Mutating an antibody Fv against CotJB

The target was the CotJB protein from Thermoactinomycetaceae: MNPNDYRLLGELQTVDFLLSELQFHLNSHPEDSRAQAQQEEVHQLRRNLKREYDKCIHLLHSAQEQLSMKIDPKDIL

The starting Fv, with heavy (HC) and light (LC) chains each numbered sequentially, was: VH: EVQLVESGGGLVQPDGSLRLSCAVSGYIFSGYFRYNWIRQTPGKGLEWVASVDGGGSTSYNPSVKGRITISRDGSKNTFYLQMNSLRAEDTAVYYCAKSPLLRFFREYYVWGQGTLVTVSS VL: DIQLTQSPSSLSASVGDRVTITCRASKSISEGFTTYLNWYQQKPGRAPKLLIYAASNLQSGVPSRFSGSGSGTDFTLTISSLQPEDFATYYCQQTFSDPPTFGQGTKVEIK

Co-folded model of the target and the binder:
């Protein structure tokens, strides 16, 4: 696993802490339009991060599957 | 809604000084974001100048070494670009821009409208 | 510093055309599965607007006719069917190493 993949996970966790802080504030101040707008901004940042993280994980799983492949069951004669 | 507003541009003489401001609107100004100054000229195009992150760590383009300082105020809702010993090549439109905390992407996903700095004799 | 070279410097195309812009980095800007290239659109008198991040990911709110591809040193921005509002200058940017740098731009003119 590349060190950048661990950093992406760490950044997702950091963004999740920020979202929790915003939601805690909004639970008590649901009318705070600045906090609402920033919550949506940070949600979009999280979606962008998650997309890149999932792409990296998918590519890693595909590479591991190709490396561990020995015999395709469908090739039995 | 406008998130970043630059101000402080104008006409200045060579070897003069100027301070640009970027007003940031948002509930949490905080260390979850990185703030950047980017300048644009017809000849050199877009050029990164300086950045400050939420921890107060700063970074600078070597091309502005020793002449330019980025800083934040105590409220952390405004950051500044102090420019000294100005030269003709510093003439540009200066933008402030916001990037996410992520060091790998650094995409500038919010920009101000820009402020013009003109250095002329 | 990593230099980014865009081509062409300018182009003229008709509404509905497929447009391809290239960006070449002076050294690889990919590490692991991540590529540190962003694309921006700038219309006259306005600030740049983010289109694509990490070479191929479409920014929220950007029309799906825009796409990006490439890895290593060679990258493309494609507009599948050019619209009148796509008249602009397009810039690539690397964030792999400091200083972050931009390409010289590609001006797209509508015939």
């Amino acid at each position: 696993m590349n060190p950048n993949d661990y950093r992406l996970l760490g950044e997702l966790q950091t963004v999740d802490f920020l979202l929790s802080e915003l939601q805690f504030h909004l639970n008590s101040h649901p009318e705070d339009s600045r906090a609402q707008a920033q919550q949506e901004e940070v949600h979009q940042l999280r979606r962008n991060l998650k997309r890149e993280y999932d792409k990296c994980i998918h590519l890693l799983h595909s590479a591991q599957e190709q490396l561990s492949m020995k015999i395709d069951p469908k090739d039995i004669l | 809604e406008v998130q970043l507003v630059e101000s402080g541009g104008g006409l200045v003489q060579p070897d003069g000084s100027l301070r640009l401001s970027c007003a940031v609107s948002g509930y949490i100004f905080s260390g979850y974001f990185r703030y950047n100054w980017i300048r644009q000229t017809p000849g050199k195009g877009l050029e990164w100048v300086a950045s400050v992150d939420g921890g107060g760590s700063t970074s600078y383009n070597p091309s502005v070494k020793g002449r330019i300082t980025i800083s934040r105020d105590g409220s952390k809702n405004t950051f500044y670009l102090q420019m000294n010993s100005l030269r003709a090549e510093d003439t540009a439109v200066y933008y402030c821009a916001k990037s996410p905390l992520l060091r790998f992407f650094r995409e500038y996903y919010v920009w101000g409208q820009g402020t013009l700095v003109t250095v002329s004799s | 510093d990593i230099q980014l070279t865009q081509s062409p410097s300018s182009l003229s195309a008709s509404v509905g055309d497929r447009v391809t812009i290239t960006c070449r980095a002076s050294k690889s800007i990919s590490e692991g599965f991540t590529t540190y290239l962003n694309w921006y659109q700038q219309k006259p008198g306005r600030a740049p607007k983010l289109l694509i991040y990490a070479a191929s990911n479409l920014q929220s709110g950007v029309p799906s006719r825009f796409s990006g591809s490439g890895s290593g040193t060679d990258f493309t921005l494609t507009i599948s069917s050019l619209q009148p509002e796509d008249f602009a200058t397009y810039y690539c940017q690397q964030t792999f190493s400091d200083p972050p740098t931009f390409g010289q731009g590609t001006k797209v003119e509508i015939k």

All structures were computed models of target and binder together, and all binding outcomes were predictions drawn from them, not measurements.

Mutant 1. LC T34->W replaced a CDR-L1 threonine that grazed target L8, E52 and C56. It ranked far worse than the starting design, which remained the reference. No reliable pose emerged, so the indole may have been hard to accommodate among these neighbors.

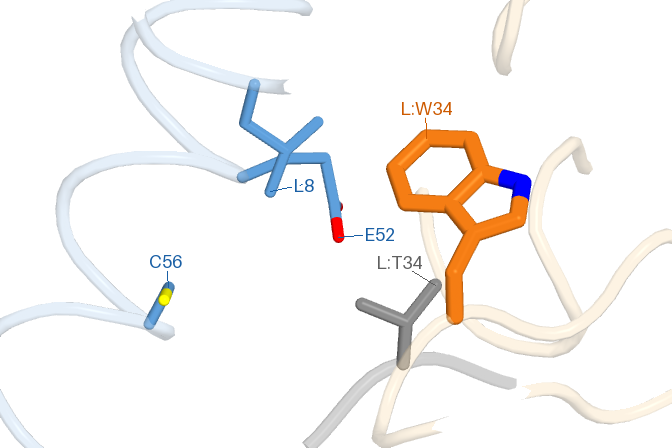
LC T34->W near target L8, E52 and C56, with the old side chain gray, the new one orange and target residues blue. Here and below, any dashes link polar atoms that lie close in one sampled model; a bond that most other predictions lack is treated as absent in the text.

Mutant 2. LC E31->P and A54->V changed residues lying loosely against target N4 and against E52 and K55, respectively. The pair was predicted to destabilize the complex. P31 made only glancing contacts, and V54 packed against target E52, but LC Q59 lost its hydrogen bond to target N48, possibly through a shift in CDR-L2.

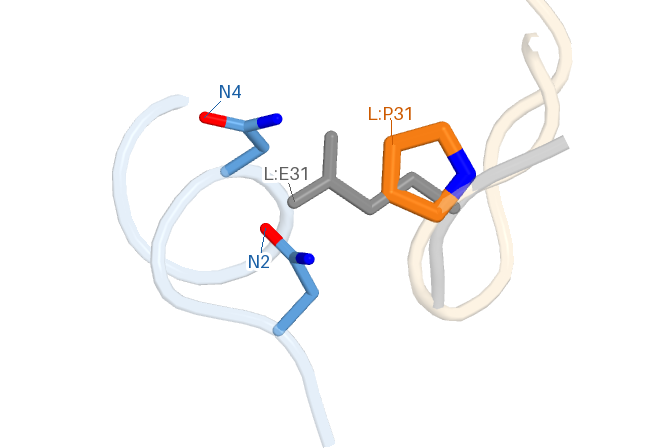
LC E31->P beside target N2 and N4.

Mutant 3. LC N57->I removed a CDR-L2 amide that hydrogen-bonded to target E52. The predicted effect was strongly negative, with no dependable binding mode. Isoleucine's side chain cannot donate a hydrogen bond and probably suited this charged patch poorly.

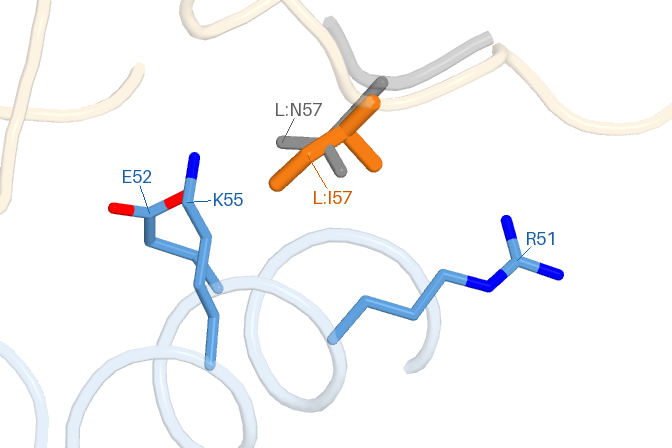
LC N57->I with target R51, E52 and K55.

Mutant 4. HC Y27->F was combined with LC T34->W, at the position skirting target L8, E52 and C56. Y27, in CDR-H1, had rested on target L22, H25, R34 and A35, hydrogen-bonding to H25 and, through its backbone, to Q38. The mutant came out far behind in the prediction and had no trustworthy pose. W34 alone had done likewise, so the cost of removing the hydroxyl was unclear.

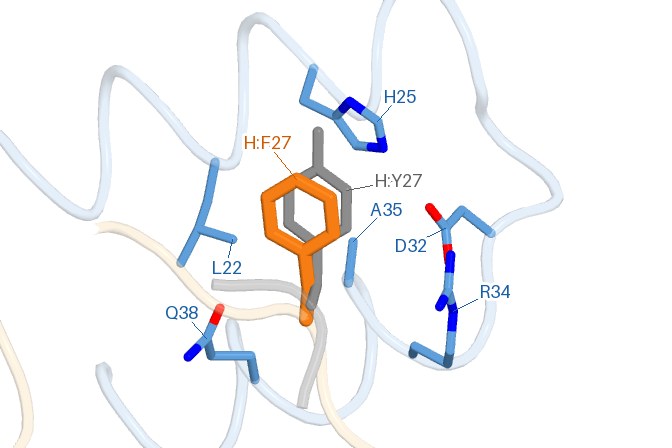
HC Y27->F among target L22, H25, R34, A35 and Q38.

Mutant 5. HC Y109->S removed a CDR-H3 ring that covered target E41 and L45 and hydrogen-bonded to E41, while LC F33->L altered the packing on target C56, L59 and L60. Together they were expected to hurt. S109 hardly reached E41, L33 lost L60, and HC Y27 let go of target L22 and H25. Both smaller side chains likely left surface uncovered.

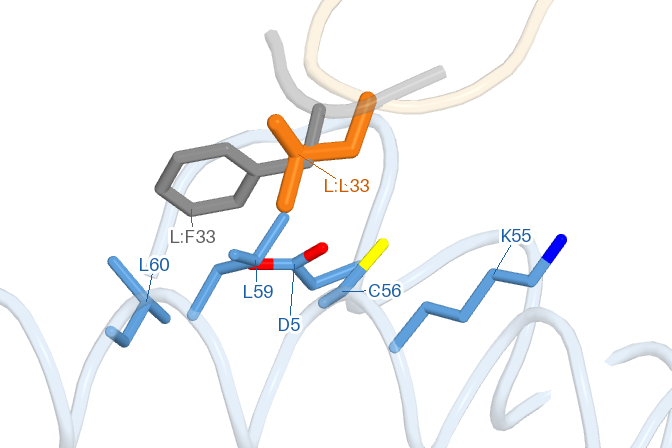
LC F33->L facing target C56, L59 and L60.

Mutant 6. HC F33->L changed a ring lightly touching target L18, Q38, E41, V42 and L45, and LC F33->Y added a hydroxyl to the ring on C56, L59 and L60. This ranked worse. LC Y33 kept those partners, but HC L33 only brushed L45 and HC Y27 again left L22 and H25, suggesting a disturbed CDR-H1.

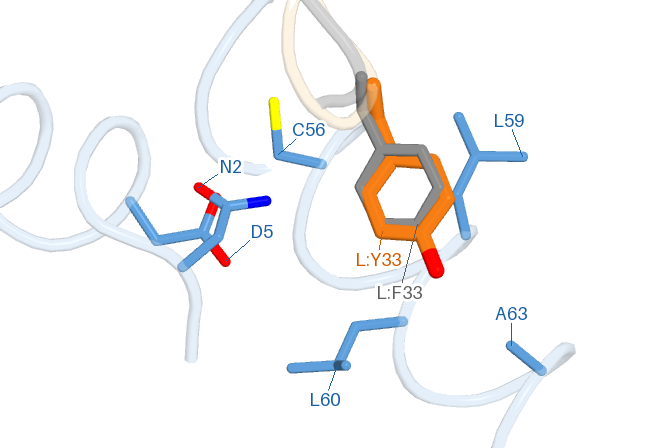
LC F33->Y against target C56, L59 and L60.

Mutant 7. HC G26->R, HC Y27->N and LC S60->K were made together. G26 had a backbone hydrogen bond to target R34, Y27 sat against L22, H25, R34 and A35, and S60 hydrogen-bonded to Q44. The set was predicted to destabilize the complex severely, and no credible pose remained. Losing the ring and placing arginine near target R34 were both plausible causes.

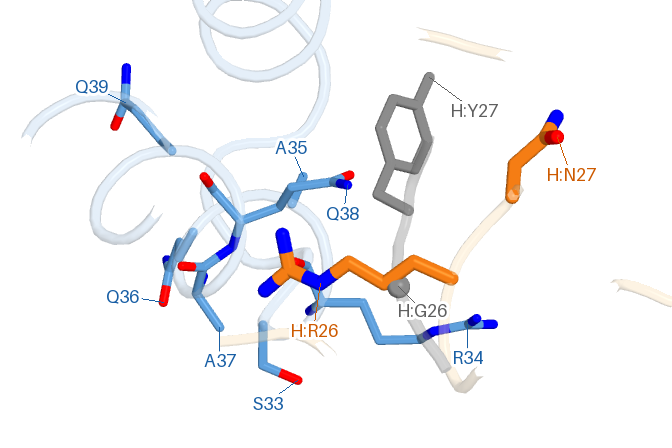
HC Y27->N and G26->R laid onto the earlier pose, near target R34, A35 and Q38.

Mutant 8. HC F33->K, LC Y36->K and LC S56->T replaced, respectively, the ring near target L18, V42 and L45 and the hydrogen-bond partners of target N4 and K55. The mutant ranked far worse, without a convincing pose. A charge among those nonpolar residues could have been costly, though no mutation was isolated.

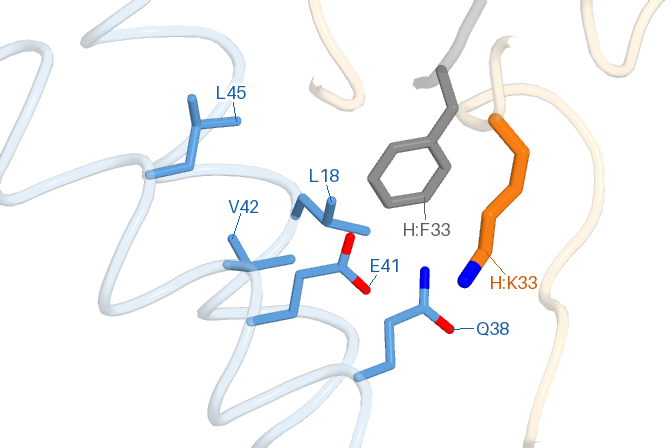
HC F33->K near target L18, Q38, E41, V42 and L45.

Mutant 9. HC Y32->A truncated a ring lying on target L18, and LC Y53->H changed a framework residue that packed against and hydrogen-bonded to target N48. The predicted effect was negative. A32 scarcely reached L18, and H53 kept the packing without the bond, so either loss may have mattered.

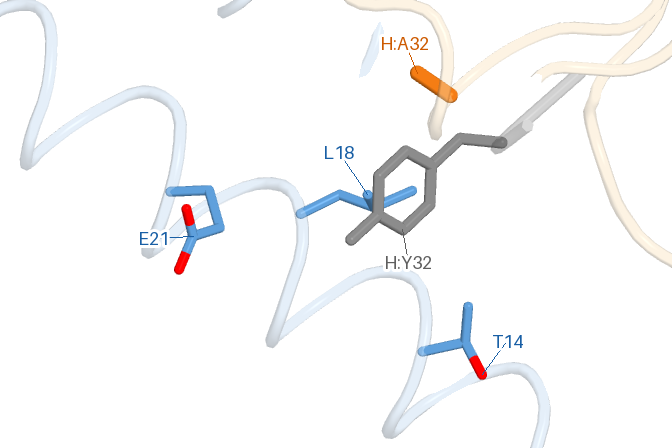
HC Y32->A with target T14, L18 and E21.

Mutant 10. HC E107->Y, LC T34->W and LC N57->S were combined. E107, in CDR-H3, had skimmed target N48, T34 had grazed L8, E52 and C56, and N57 had hydrogen-bonded to E52. The mutant came out ahead in the prediction and became the reference. Y107 packed on target L45 and hydrogen-bonded to N48, W34 lay against L8 and E52, and S57 bonded to both E52 and K55. Since W34 had ranked far worse alone, its value apparently depended on the accompanying mutations. Serine, unlike isoleucine, kept position 57 polar.

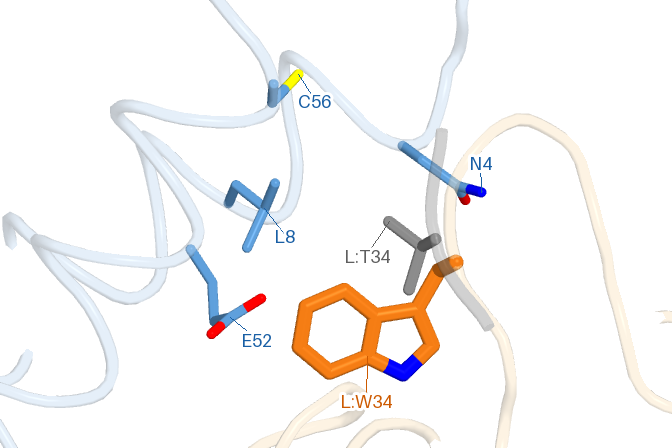
LC T34->W with target N4, L8, E52 and C56.

Mutant 11. HC G26->Y and V110->P changed residues at the fringes of target R34 and E41, and LC F33->Y modified a ring now on target L8, C56 and L59. Against the new reference, they were expected to hurt. Y26 gained packing on target Q38 and a backbone bond to R34, and P110 stayed peripheral. Y33 packed only on L59, and HC F29 left target L18, E21 and L22. Reduced nonpolar contact perhaps outweighed the gains.

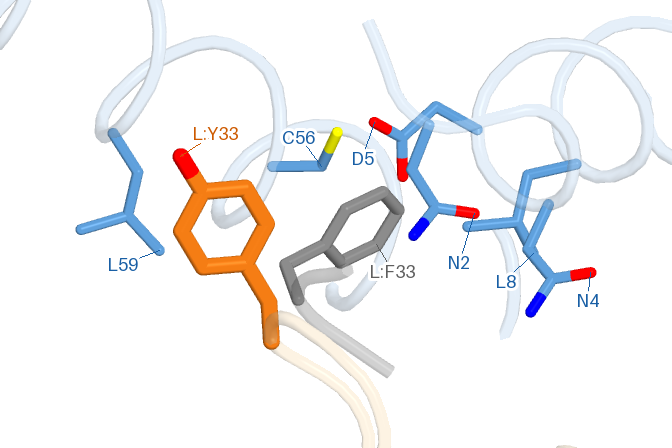
LC F33->Y near target L8, C56 and L59.

Mutant 12. LC F33->H altered the same ring on target L8, C56 and L59, and LC Y53->E replaced a tyrosine that hydrogen-bonded to target N48 and R51 and packed on N48 and E52. The mutant fell far behind in the prediction, with no settled pose. Histidine probably matched the nonpolar patch poorly, and glutamate may have repelled E52.

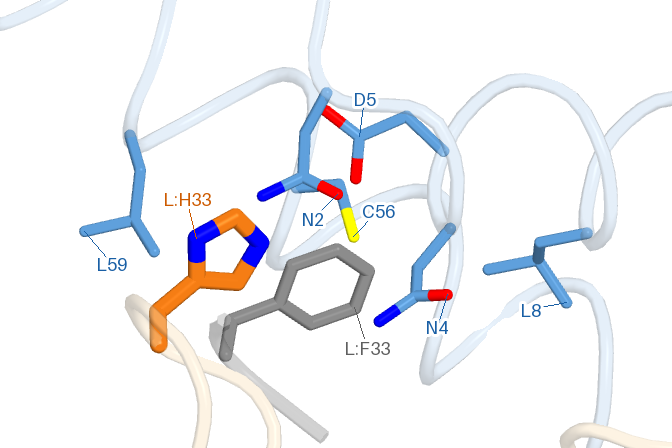
LC F33->H beside target L8, C56 and L59.

Mutant 13. HC G26->E and LC A54->M changed small residues in marginal contact with target R34 and E52, respectively. The pair was predicted to stabilize the complex and was carried forward. Both new side chains stayed marginal, but CDR-H1 contacts shifted: Y27 regained its bond to target H25, S30 met L18 and Y32 met E11, while F29 withdrew. Attraction between HC E26 and target R34 was conceivable, but the direct contacts did not explain the gain.

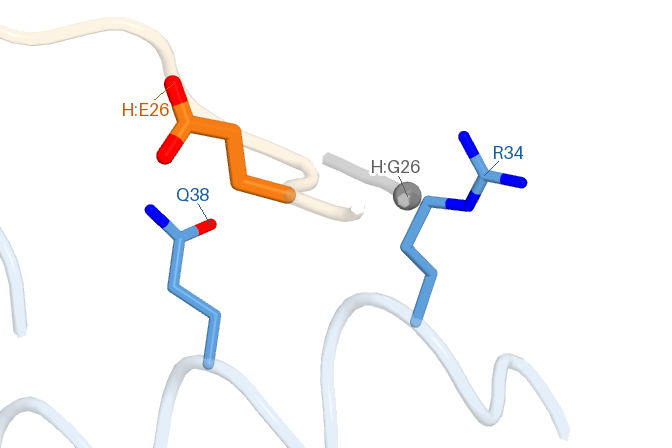
HC G26->E near target R34 and Q38, with the old binder laid onto the new pose.

Mutant 14. HC E26->V changed the glutamate bordering target R34 and Q38, and HC F33->R replaced a ring now packed on target L18, E41 and L45. The predicted effect was strongly negative, and the pose was unresolved. As with lysine, a charge at HC 33 may have suited the leucines poorly, despite the nearby E41.

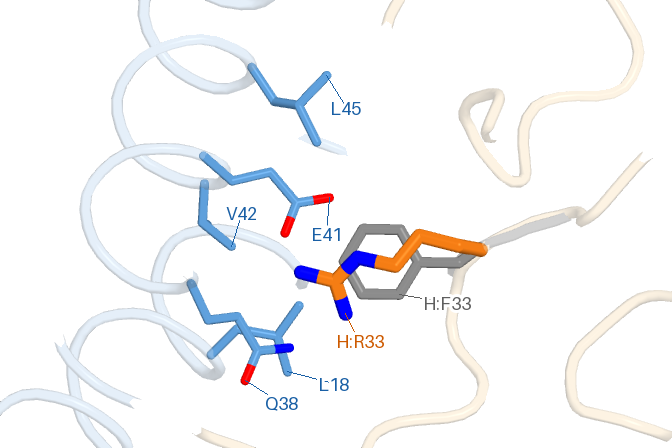
HC F33->R laid onto the earlier pose, among target L18, Q38, E41, V42 and L45.

Mutant 15. HC L102->K replaced a CDR-H3 leucine packed against target R7 and E11. It ranked better and became the reference. K102 stayed on E11, while HC F104 took up packing on R7. Lysine likely complemented the acidic E11, although no salt bridge was modeled.

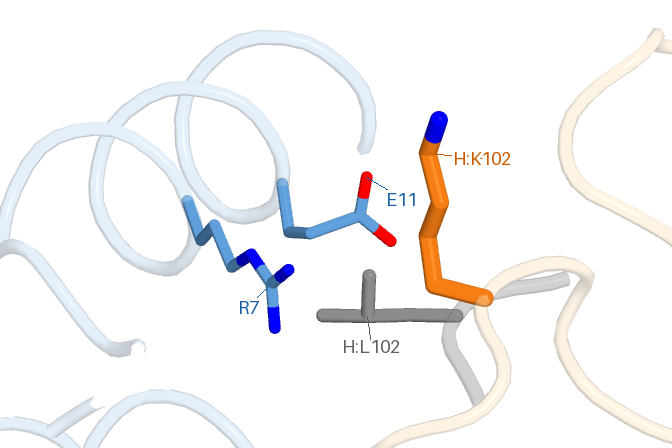
HC L102->K with target R7 and E11.

Mutant 16. HC E26->G, Y32->L and F105->L were made together. E26 now had a backbone bond to target R34, Y32 spanned E11, T14, V15 and L45, and F105 covered N48, L49 and E52. The mutant came out behind in the prediction. G26 lost the bond, L32 packed on just T14 and L18, and L105 on L49, so thinner coverage was a likely cause.

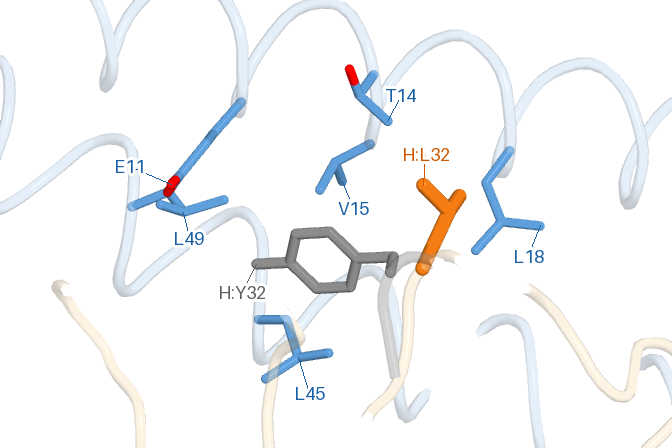
HC Y32->L among target E11, T14, V15, L18 and L45.

Mutant 17. HC F105->L alone replaced the ring on target N48, L49 and E52. The prediction was essentially unchanged, and the reference was kept. L105 held L49 and picked up E11, suggesting that leucine sufficed here and that the preceding drop involved the other mutations.

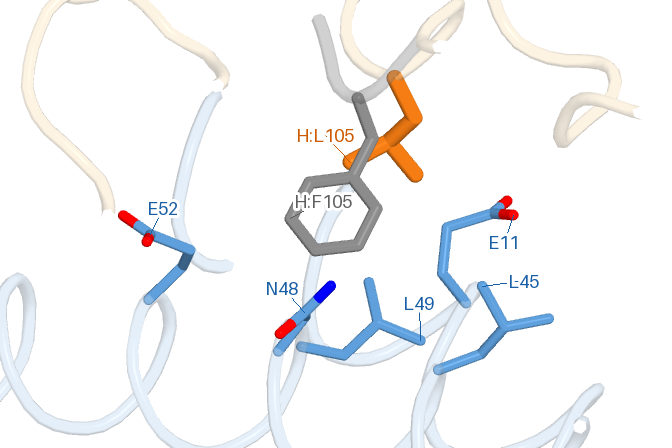
HC F105->L with target E11, N48, L49 and E52.

Mutant 18. HC Y32->L and F105->L, changing the rings on target E11, T14, V15 and L45 and on N48, L49 and E52, were joined by LC W34->S, which removed an indole from target L8 and C56. The combination ranked worse. L32 retained only V15, L105 held N48 and L49, and S34 merely grazed C56. With F105->L neutral alone, the loss of Y32, W34 or both was probably responsible.

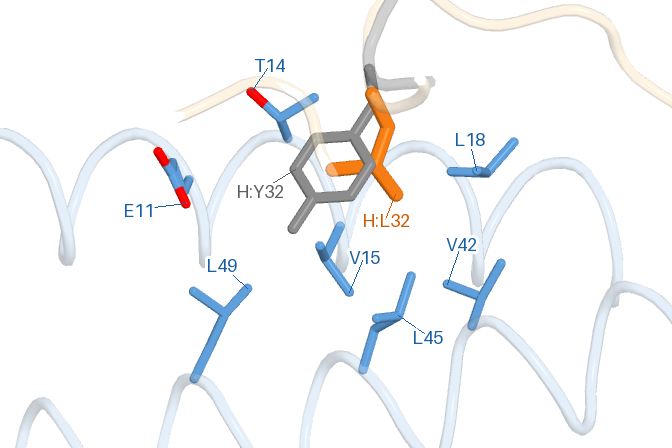
HC Y32->L near target E11, T14, V15 and L45.

Mutant 15 was the best design overall, carrying HC G26->E, L102->K and E107->Y with LC T34->W, A54->M and N57->S. It ranked far better than the start, with moderate confidence in its modeled interface.

Its sequence was: VH: EVQLVESGGGLVQPDGSLRLSCAVSEYIFSGYFRYNWIRQTPGKGLEWVASVDGGGSTSYNPSVKGRITISRDGSKNTFYLQMNSLRAEDTAVYYCAKSPLKRFFRYYYVWGQGTLVTVSS VL: DIQLTQSPSSLSASVGDRVTITCRASKSISEGFWTYLNWYQQKPGRAPKLLIYMASSLQSGVPSRFSGSGSGTDFTLTISSLQPEDFATYYCQQTFSDPPTFGQGTKVEIK

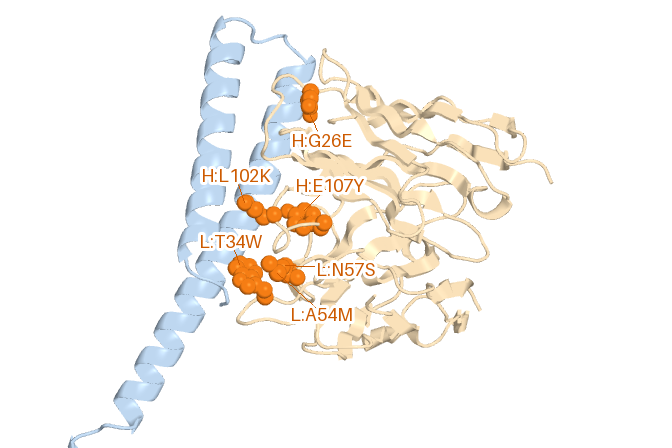
The final complex, with the target pale blue, the binder pale orange and side chains differing from the start as orange spheres.

The predictions favored aromatic coverage of the target's helices: HC Y27 at L22 and H25, HC Y32 and F33 across V15, L18 and L45, and LC F33 at C56, L59 and L60. HC Y107 and Y109 paired packing on target L45 with hydrogen bonds to N48 and E41. HC 105 accepted phenylalanine or leucine, whereas LC W34 was favored only in combination.

At the polar sites, the favored design placed HC K98 in a salt bridge with target E41, HC K102 beside E11, and LC Y53, S57 and Q59 in hydrogen bonds around N48, E52 and K55. The predictions argued against isoleucine at LC 57 and, less directly because the mutations came in groups, against charges at HC 33, acid at LC 53, more polar rings at LC 33, and smaller side chains at HC 27, 32 or 109.